Researcher: The target is primosomal replication protein N from Burkholderiaceae: MSNRLQLVASVIERDPVRYTPAGVPIVNCVLRHESEVVEAGVSRRVELTIPALAAGDISSKVAACGLGVHAHFDGFLARRHRNAKTLVFHITALQDIEKD

The starting nanobody, numbered sequentially, is: QVQLVETGGGLVQPGGSLRLSCTASGYNFIFYAMNWVRQAPGKGLEWLSGIDSEGGDTYYVDSVKGRFTISRDNAKNTLYLQMNSLQPDDTAVYFCARNFLLSDSPDDILYWGQGTQVTVSS

In silico complex, binder last:
């Protein structure tokens, strides 16, 4: 079963890096996304924010992003913890895009 | 810069009430869990209460349950602690505190205010 999402977004909030007991770096952030989509033949504006994190090597790329700068994010969704209703975007890759 | 500024402390008689406020600036308040922590004279820090970023889940140490109520107004970037039935051993400096993103654990507090003094005496 696939759990893979792609999102063009910007980092609008970012914490300092922190480390797991095993020494894995983690950067927590918030992504903002805006787009227009067609759903059931109707155009609609989509605006969302989603909490995100990057663990391991990708964390340094997320830490280096300019705030408000758009990028392509790859990742997967998981709950914040087993009983949470909040979903978190786990960032596994990102690529810079040129801003219009 | 993250700034947390507590107000509302003061002198109150036993059985009295106070409402503490904490005004947050320098970050997006709506994304973070917040806490109240106190330090009584000659004692260590004691976590009292926490509230998630949207205000849906609240947490209390047993000694203040039923007497203290944590709340937040995300439109005003303000955290509150309503304290009722105050007793002399509630005398302390009370601090507003902010977690790392994505955590509501009292072990994950990152930023602190300067505190406001609460004194309960007859």
């Amino acid at each position: 079963m696939s759990n893979r999402l792609q999102l063009v977004a910007s980092v609008i909030e970012r914490d300092p890096v922190r480390y797991t007991p095993a020494g894995v770096p983690i950067v927590n952030c918030v992504l903002r996304h805006e787009s227009e989509v067609v759903e059931a033949g109707v155009s609609r504006r989509v605006e969302l924010t989603i909490p995100a994190l990057a663990a391991g090597d990708i964390s340094s790329k997320v830490a280096a992003c300019g705030l408000g700068v758009h990028a392509h994010f790859d990742g997967f969704l998981a709950r914040r913890h087993r009983n949470a209703k909040t979903l978190v975007f786990h960032i596994t890759a990102l690529q810079d895009i040129e801003k219009d | 810069q993250v700034q947390l500024v507590e107000t509302g402390g003061g002198l109150v008689q036993p059985g009295g009430s106070l409402r503490l406020s904490c005004t947050a600036s320098g970050y997006n308040f709506i994304f973070y869990a917040m806490n109240w922590v106190r330090q009584a004279p000659g004692k260590g820090l004691e976590w009292l209460s926490g509230i998630d970023s949207e205000g849906g889940d609240t947490y209390y140490v047993d000694s203040v349950k039923g007497r203290f109520t944590i709340s937040r107004d995300n439109a005003k970037n303000t955290l509150y602690l309503q304290m009722n039935s105050l007793q002399p051993d509630d005398t302390a400096v009370y601090f507003c505190a902010r977690n790392f993103l994505l955590s509501d654990s009292p072990d994950d507090i990152l930023y602190w205010g300067q505190g406001t003094q609460v004194t309960v005496s007859s």

Modeller: All structures and binding outcomes here are computed predictions, plausible but unmeasured.

Researcher: What does Phe100Leu do in the binder's CDR3?

Modeller: Phe100 rests against target Asp15 and Arg18. The mutant is predicted to bind far more weakly, with no reliable placement. Leucine may lack the ring's broad packing surface. The starting design remains the reference.

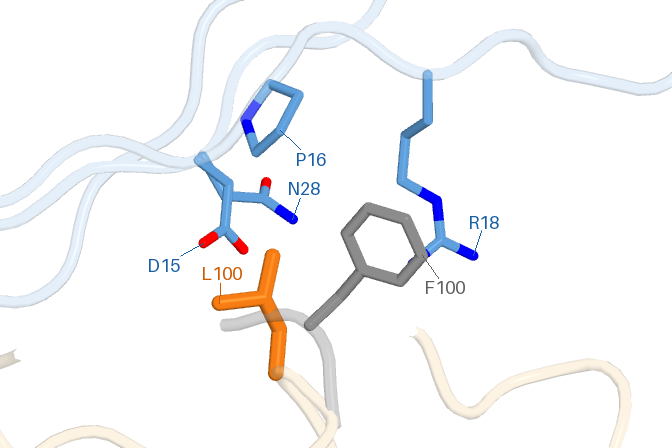
Phe100Leu overlaid on the reference pose, with the old side chain gray, the new orange, and target Asp15, Pro16 and Arg18 blue. These views use one predicted model apiece and draw its polar contacts as dashes; the text follows the consensus of the predictions, so the two can differ.

Researcher: And Asn28Val in CDR1?

Modeller: Binder Asn28 hydrogen-bonds to target Glu13. Predicted affinity rises, making this the reference. Valine packs against Glu13 and makes a backbone hydrogen bond with it. Binder Phe31 shifts from target Ile12 and Glu13 to Thr49, Ile50 and Pro51, while binder Tyr32 loses its bond to target Asp15. The loop probably sits better overall.

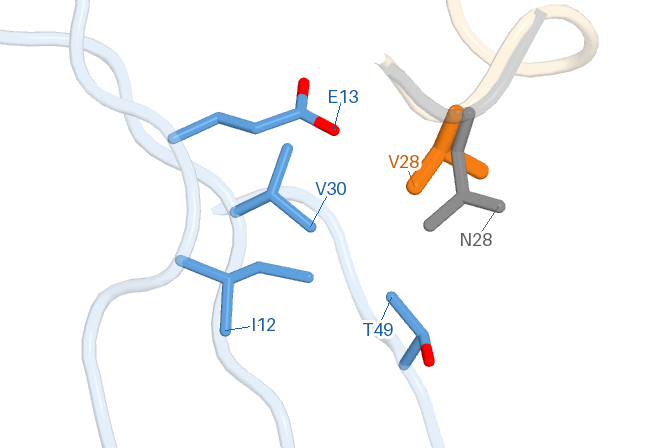
Asn28Val, with the old binder overlaid on the new pose, near target Ile12 and Glu13.

Researcher: How does Phe100Leu fare with Val28 present?

Modeller: The ring now touches target Asp15, Pro16 and Arg18. The modelled interface deteriorates. Leucine keeps Asp15 and Arg18 but misses Pro16, suggesting that the ring's reach matters.

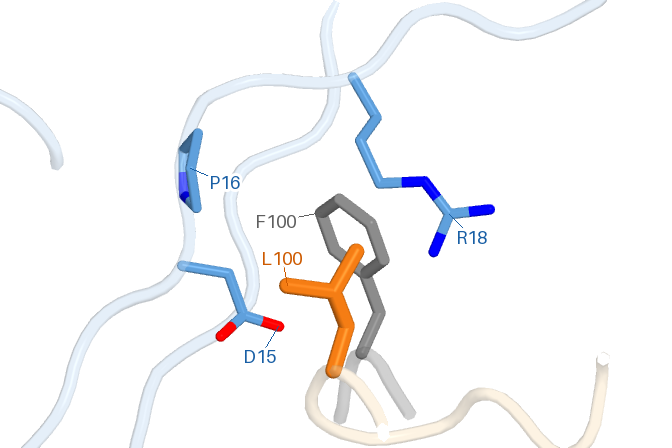
Phe100Leu beside target Asp15, Pro16 and Arg18.

Researcher: What about Leu101Asp with Asp104Tyr?

Modeller: Leu101 lies against target Asn28, Cys29, Val30 and Pro51, with backbone hydrogen bonds to Asp15 and Asn28; Asp104 grazes target Arg80. The calculation strongly disfavors the pair and finds no dependable pose. Burying a charge at 101 could be costly, as could removing one near Arg80.

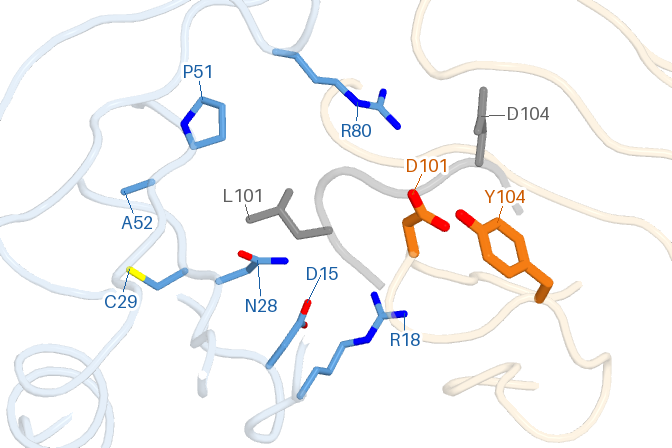
Leu101Asp and Asp104Tyr overlaid on the reference pose near target Asn28, Pro51 and Arg80.

Researcher: Leu102Ile together with Ser103Thr?

Modeller: Leu102 contacts target Leu53, Arg80 and Val88, with a backbone hydrogen bond to Arg80; Ser103 skims target Arg18 and Arg80. Predicted affinity falls sharply, and placement becomes uncertain. Both replacements branch next to the backbone, which may distort the loop.

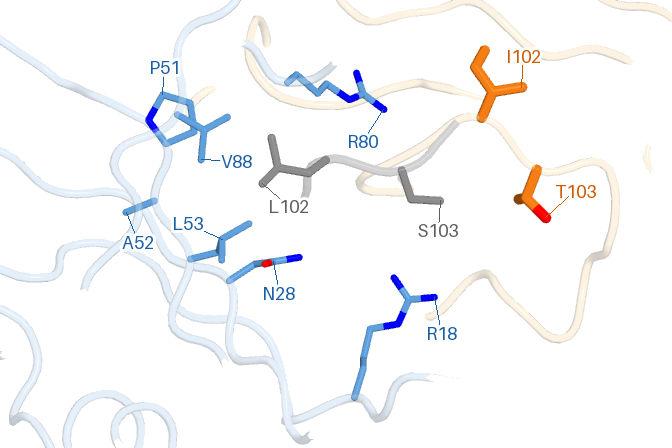
Leu102Ile and Ser103Thr overlaid on the reference pose near target Arg18, Leu53 and Val88.

Researcher: What happens with Phe31Leu?

Modeller: Phe31 covers target Val30, Thr49, Ile50 and Pro51. Predicted binding is essentially unchanged, and the reference keeps phenylalanine. Leucine retains Val30 and Pro51, and binder Leu102 also reaches Pro51, so a smaller hydrophobic group apparently suffices.

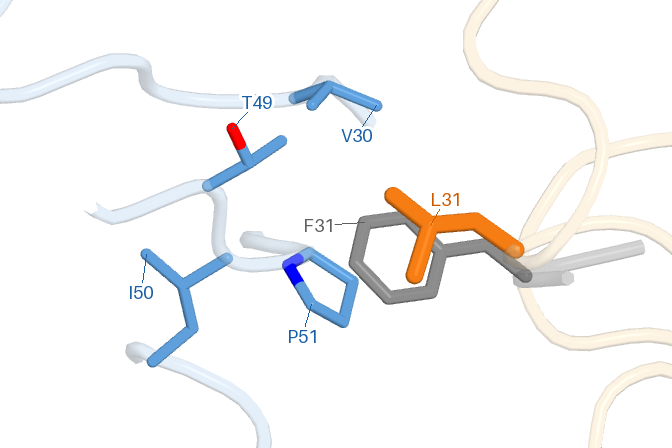
Phe31Leu beside target Val30, Thr49, Ile50 and Pro51.

Researcher: And Ser53Thr with Glu54Asp, in CDR2?

Modeller: Ser53 brushes target Arg80 and Thr86, while Glu54 leans on target Lys85 and hydrogen-bonds to Thr86. This mutant badly underperforms in silico, with no convincing pose. Aspartate may fall short of Thr86, though threonine could also interfere.

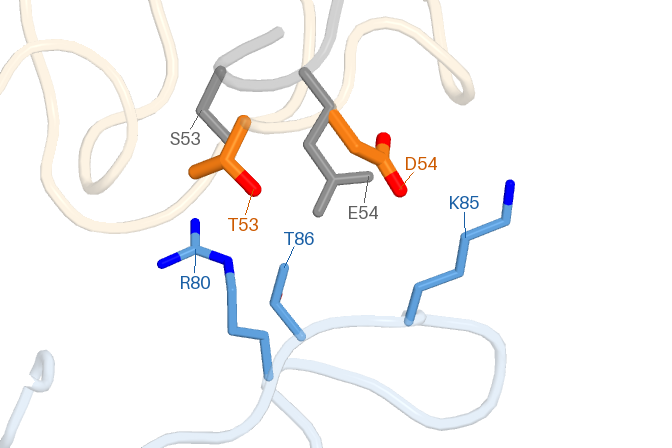
Ser53Thr and Glu54Asp near target Arg80, Lys85 and Thr86.

Researcher: What does Leu110Trp do in CDR3?

Modeller: Leu110 sits against target Pro16. The modelled interface deteriorates severely, leaving no trustworthy contacts. The indole is probably too bulky here.

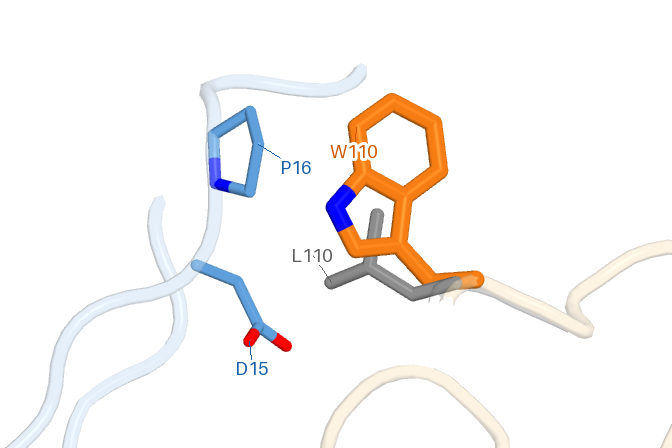
Leu110Trp beside target Asp15 and Pro16.

Researcher: Phe100Glu plus Leu101His?

Modeller: Phe100 spans target Asp15, Pro16 and Arg18, and Leu101 lies along the target's Asn28 to Val30 strand. Binding is predicted to be much weaker, without a settled pose. Glutamate may repel Asp15, and histidine may pack poorly against the strand; their effects are not separated.

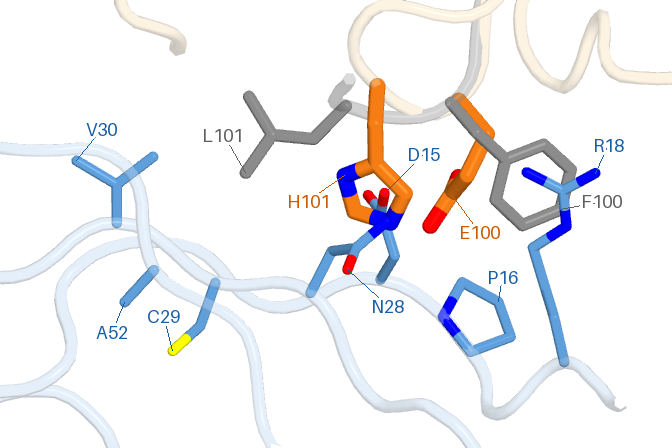
Phe100Glu and Leu101His overlaid on the reference pose near target Asp15, Arg18 and Val30.

Researcher: How about Leu102Val alone?

Modeller: Leu102 reaches target Leu53, Arg80 and Val88. Predicted affinity drops steeply, and no reliable complex emerges. Valine is also hydrophobic, so leucine's length and shape seem to count.

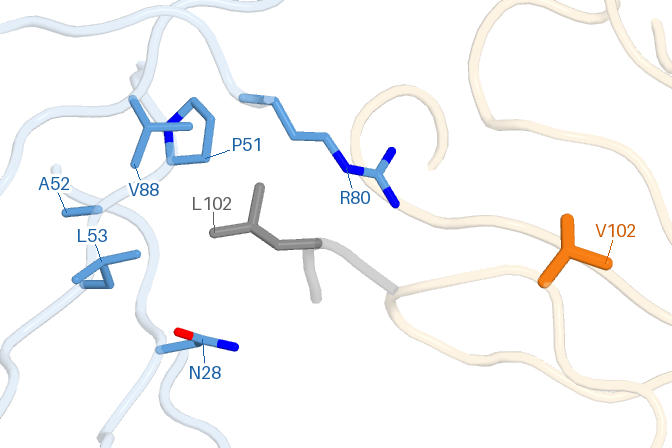
Leu102Val overlaid on the reference pose near target Leu53, Arg80 and Val88.

Researcher: And Leu110Ile?

Modeller: Leucine's partner is target Pro16. The mutant underperforms in silico. Isoleucine only grazes target Asp15 and Pro16, although binder Leu102 gains target Pro51. Branching beside the backbone may fit awkwardly here.

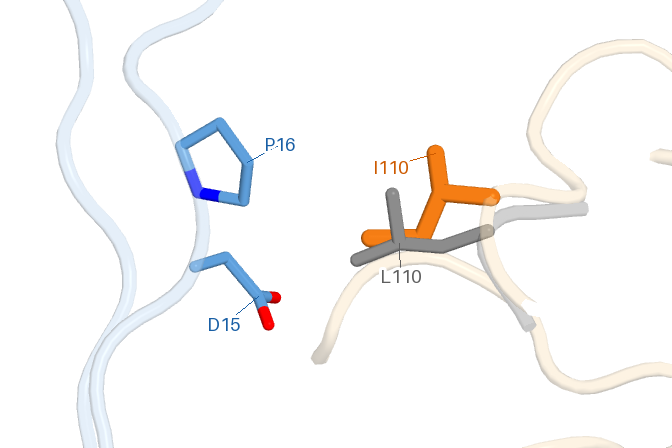
Leu110Ile beside target Asp15 and Pro16.

Researcher: What of Tyr32Phe with Leu110Arg?

Modeller: Tyr32 hydrogen-bonds to target Glu13, and Leu110 meets target Pro16. The pair is heavily disfavored by the calculation, with no credible placement. Losing the hydroxyl, adding a long charged side chain, or both could be responsible.

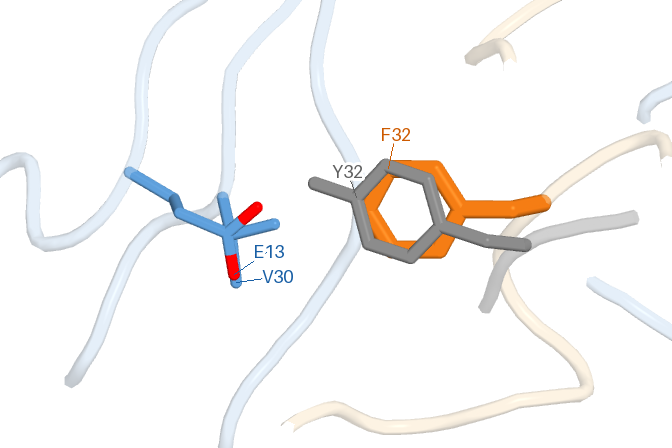
Tyr32Phe near target Glu13 and Val30.

Researcher: Val28Asn combined with Phe100Gln?

Modeller: Val28 engages target Glu13, while Phe100 covers target Asp15, Pro16 and Arg18. Predicted affinity plunges, and the pose is unresolved. The starting binder docks with asparagine at 28, so the missing ring is the likelier cause.

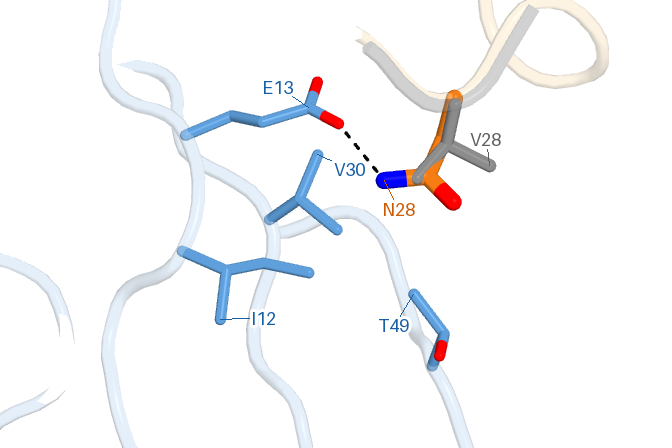
Val28Asn near target Ile12 and Glu13.

Researcher: What does Leu102Gln give?

Modeller: Leu102 nestles among target Leu53, Arg80 and Val88. The mutant is predicted to bind far more weakly and has no clear docking position. A polar amide probably suits this largely hydrophobic patch poorly.

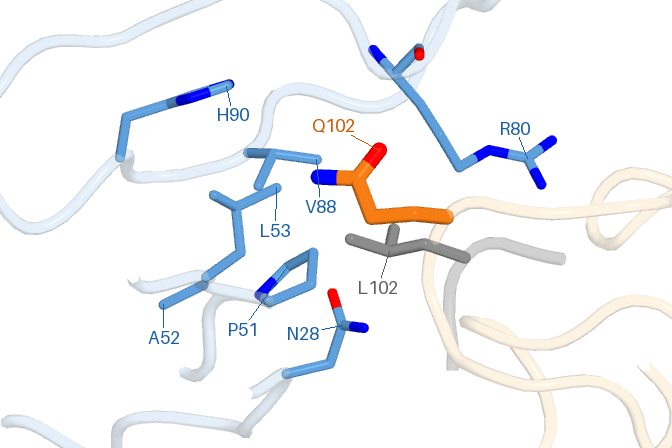
Leu102Gln near target Leu53, Arg80 and Val88.

Researcher: And Glu54Val with Asp104Phe?

Modeller: Glu54 contacts target Lys85 and Thr86; Asp104 lightly touches target Arg80. The modelled interface deteriorates greatly, leaving no dependable arrangement. Both mutations remove acids near basic target residues, which may spoil the charge match.

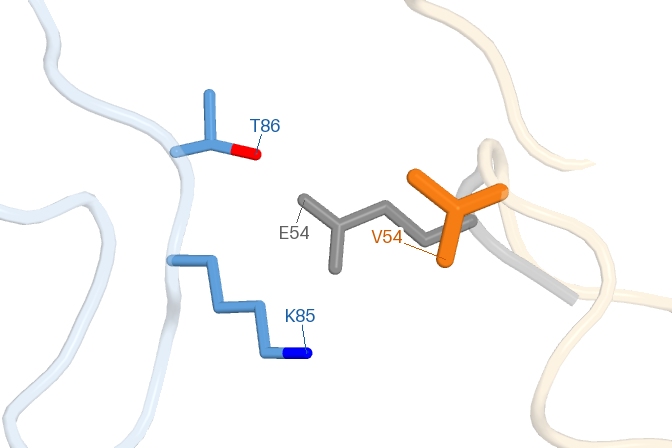
Glu54Val beside target Lys85 and Thr86.

Researcher: How about Ile30Glu with Ser103Met?

Modeller: Ile30, in CDR1, has no lasting target contact, and Ser103 just skims target Arg18 and Arg80. The calculation favors this mutant, which becomes the reference. Met103 packs against Arg18, binder Asp108 loses its salt bridge to that arginine, and binder Leu110 gains target Asp15. Methionine plausibly lies along the arginine's hydrocarbon stem, but Glu30 may contribute too.

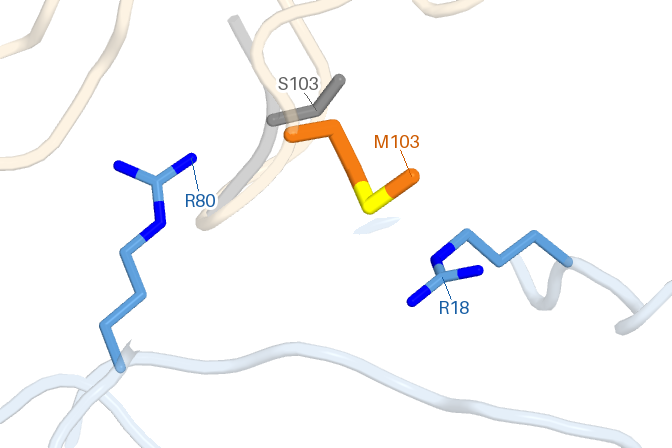
Ser103Met near target Arg18 and Arg80.

Researcher: Asp57Asn plus Leu110Ala?

Modeller: Asp57, in CDR2, makes no persistent target contact, while Leu110 now touches target Asp15 and Pro16. The mutant is predicted to bind more tightly, so both mutations join the reference. Neither new residue contacts the target steadily. Binder Glu54 gains a hydrogen bond to the backbone of target Thr86, binder Leu102 gains target Asn28, and binder Phe100 loses target Arg18. The binder may settle differently, but the contacts do not clearly explain the gain.

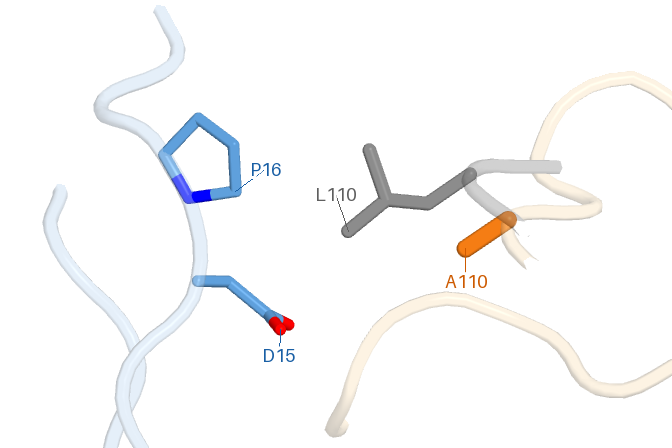
Leu110Ala near target Asp15 and Pro16.

Researcher: What about Tyr32His with Glu54Asp?

Modeller: Tyr32 touches and hydrogen-bonds to target Glu13; Glu54 rests on target Lys85 and bonds to Thr86. Predicted affinity falls. Histidine keeps the hydrogen bond but loses the packing, while aspartate loses Thr86 and scarcely reaches Lys85. Both may be too short.

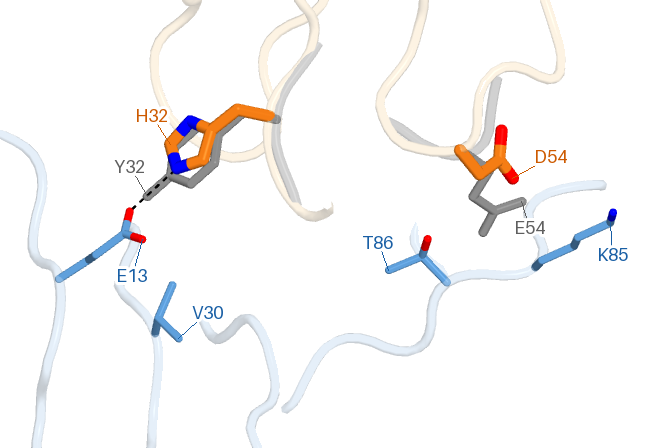
Tyr32His and Glu54Asp near target Glu13, Lys85 and Thr86.

Researcher: And Phe31Leu with Glu54Tyr?

Modeller: Phe31 covers target Val30 and Thr49 to Pro51, and Glu54 holds target Lys85 and Thr86. This mutant underperforms in silico. Leucine keeps only Val30 and Pro51, tyrosine touches Thr86 without hydrogen bonding, and binder Val28 gains target Thr49. Since Phe31Leu alone is neutral on an earlier reference, losing glutamate is the likelier cost.

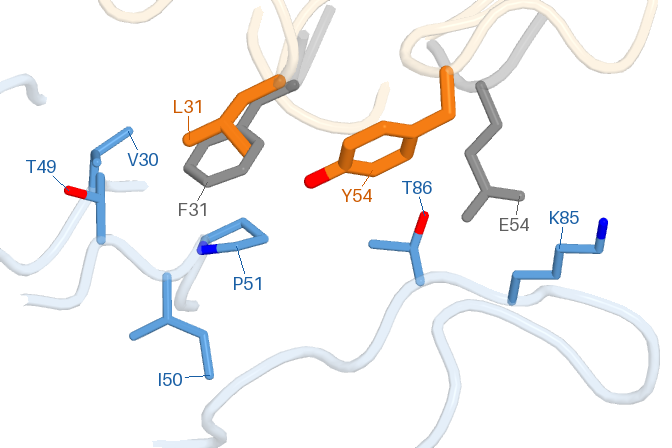
Phe31Leu and Glu54Tyr near target Val30, Pro51, Lys85 and Thr86.

Researcher: Which design comes out best overall?

Modeller: The one carrying Asn28Val, Ile30Glu, Asp57Asn, Ser103Met and Leu110Ala. It has a confidently modelled interface and is predicted to bind far more tightly than the start: QVQLVETGGGLVQPGGSLRLSCTASGYVFEFYAMNWVRQAPGKGLEWLSGIDSEGGNTYYVDSVKGRFTISRDNAKNTLYLQMNSLQPDDTAVYFCARNFLLMDSPDDIAYWGQGTQVTVSS

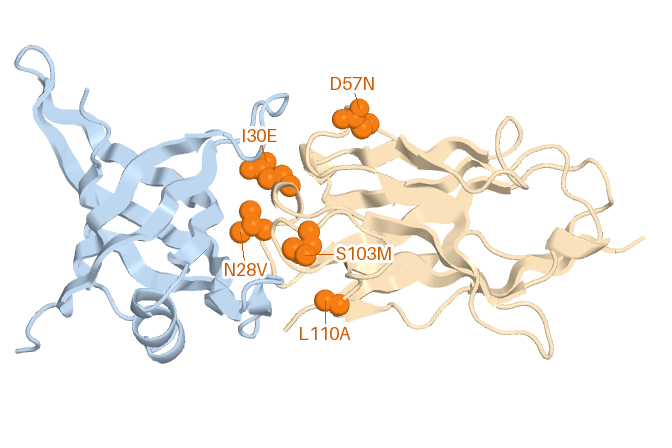
The final complex, with the target pale blue, the binder pale orange and the mutated side chains as orange spheres.

Researcher: So what does this target want from a binder?

Modeller: The predictions favor a hydrophobic CDR3 core: an aromatic ring at 100 over target Asp15 and Pro16, leucine at 101 with backbone bonds to target Asp15 and Asn28, and leucine at 102 against target Leu53 and Val88. Around it, they favor binder Val28 and Tyr32 at target Glu13, phenylalanine or leucine at 31, and glutamate at 54 to reach target Thr86. Binder Asp104 ends up salt-bridged to target Arg80. Methionine at 103 and alanine at 110 are favored, though each only alongside another mutation.

They argue against smaller or polar residues at 100 and 102, and against tryptophan or isoleucine at 110. Paired mutations also caution against polar residues at 101 and against shortening or removing the acid at 54.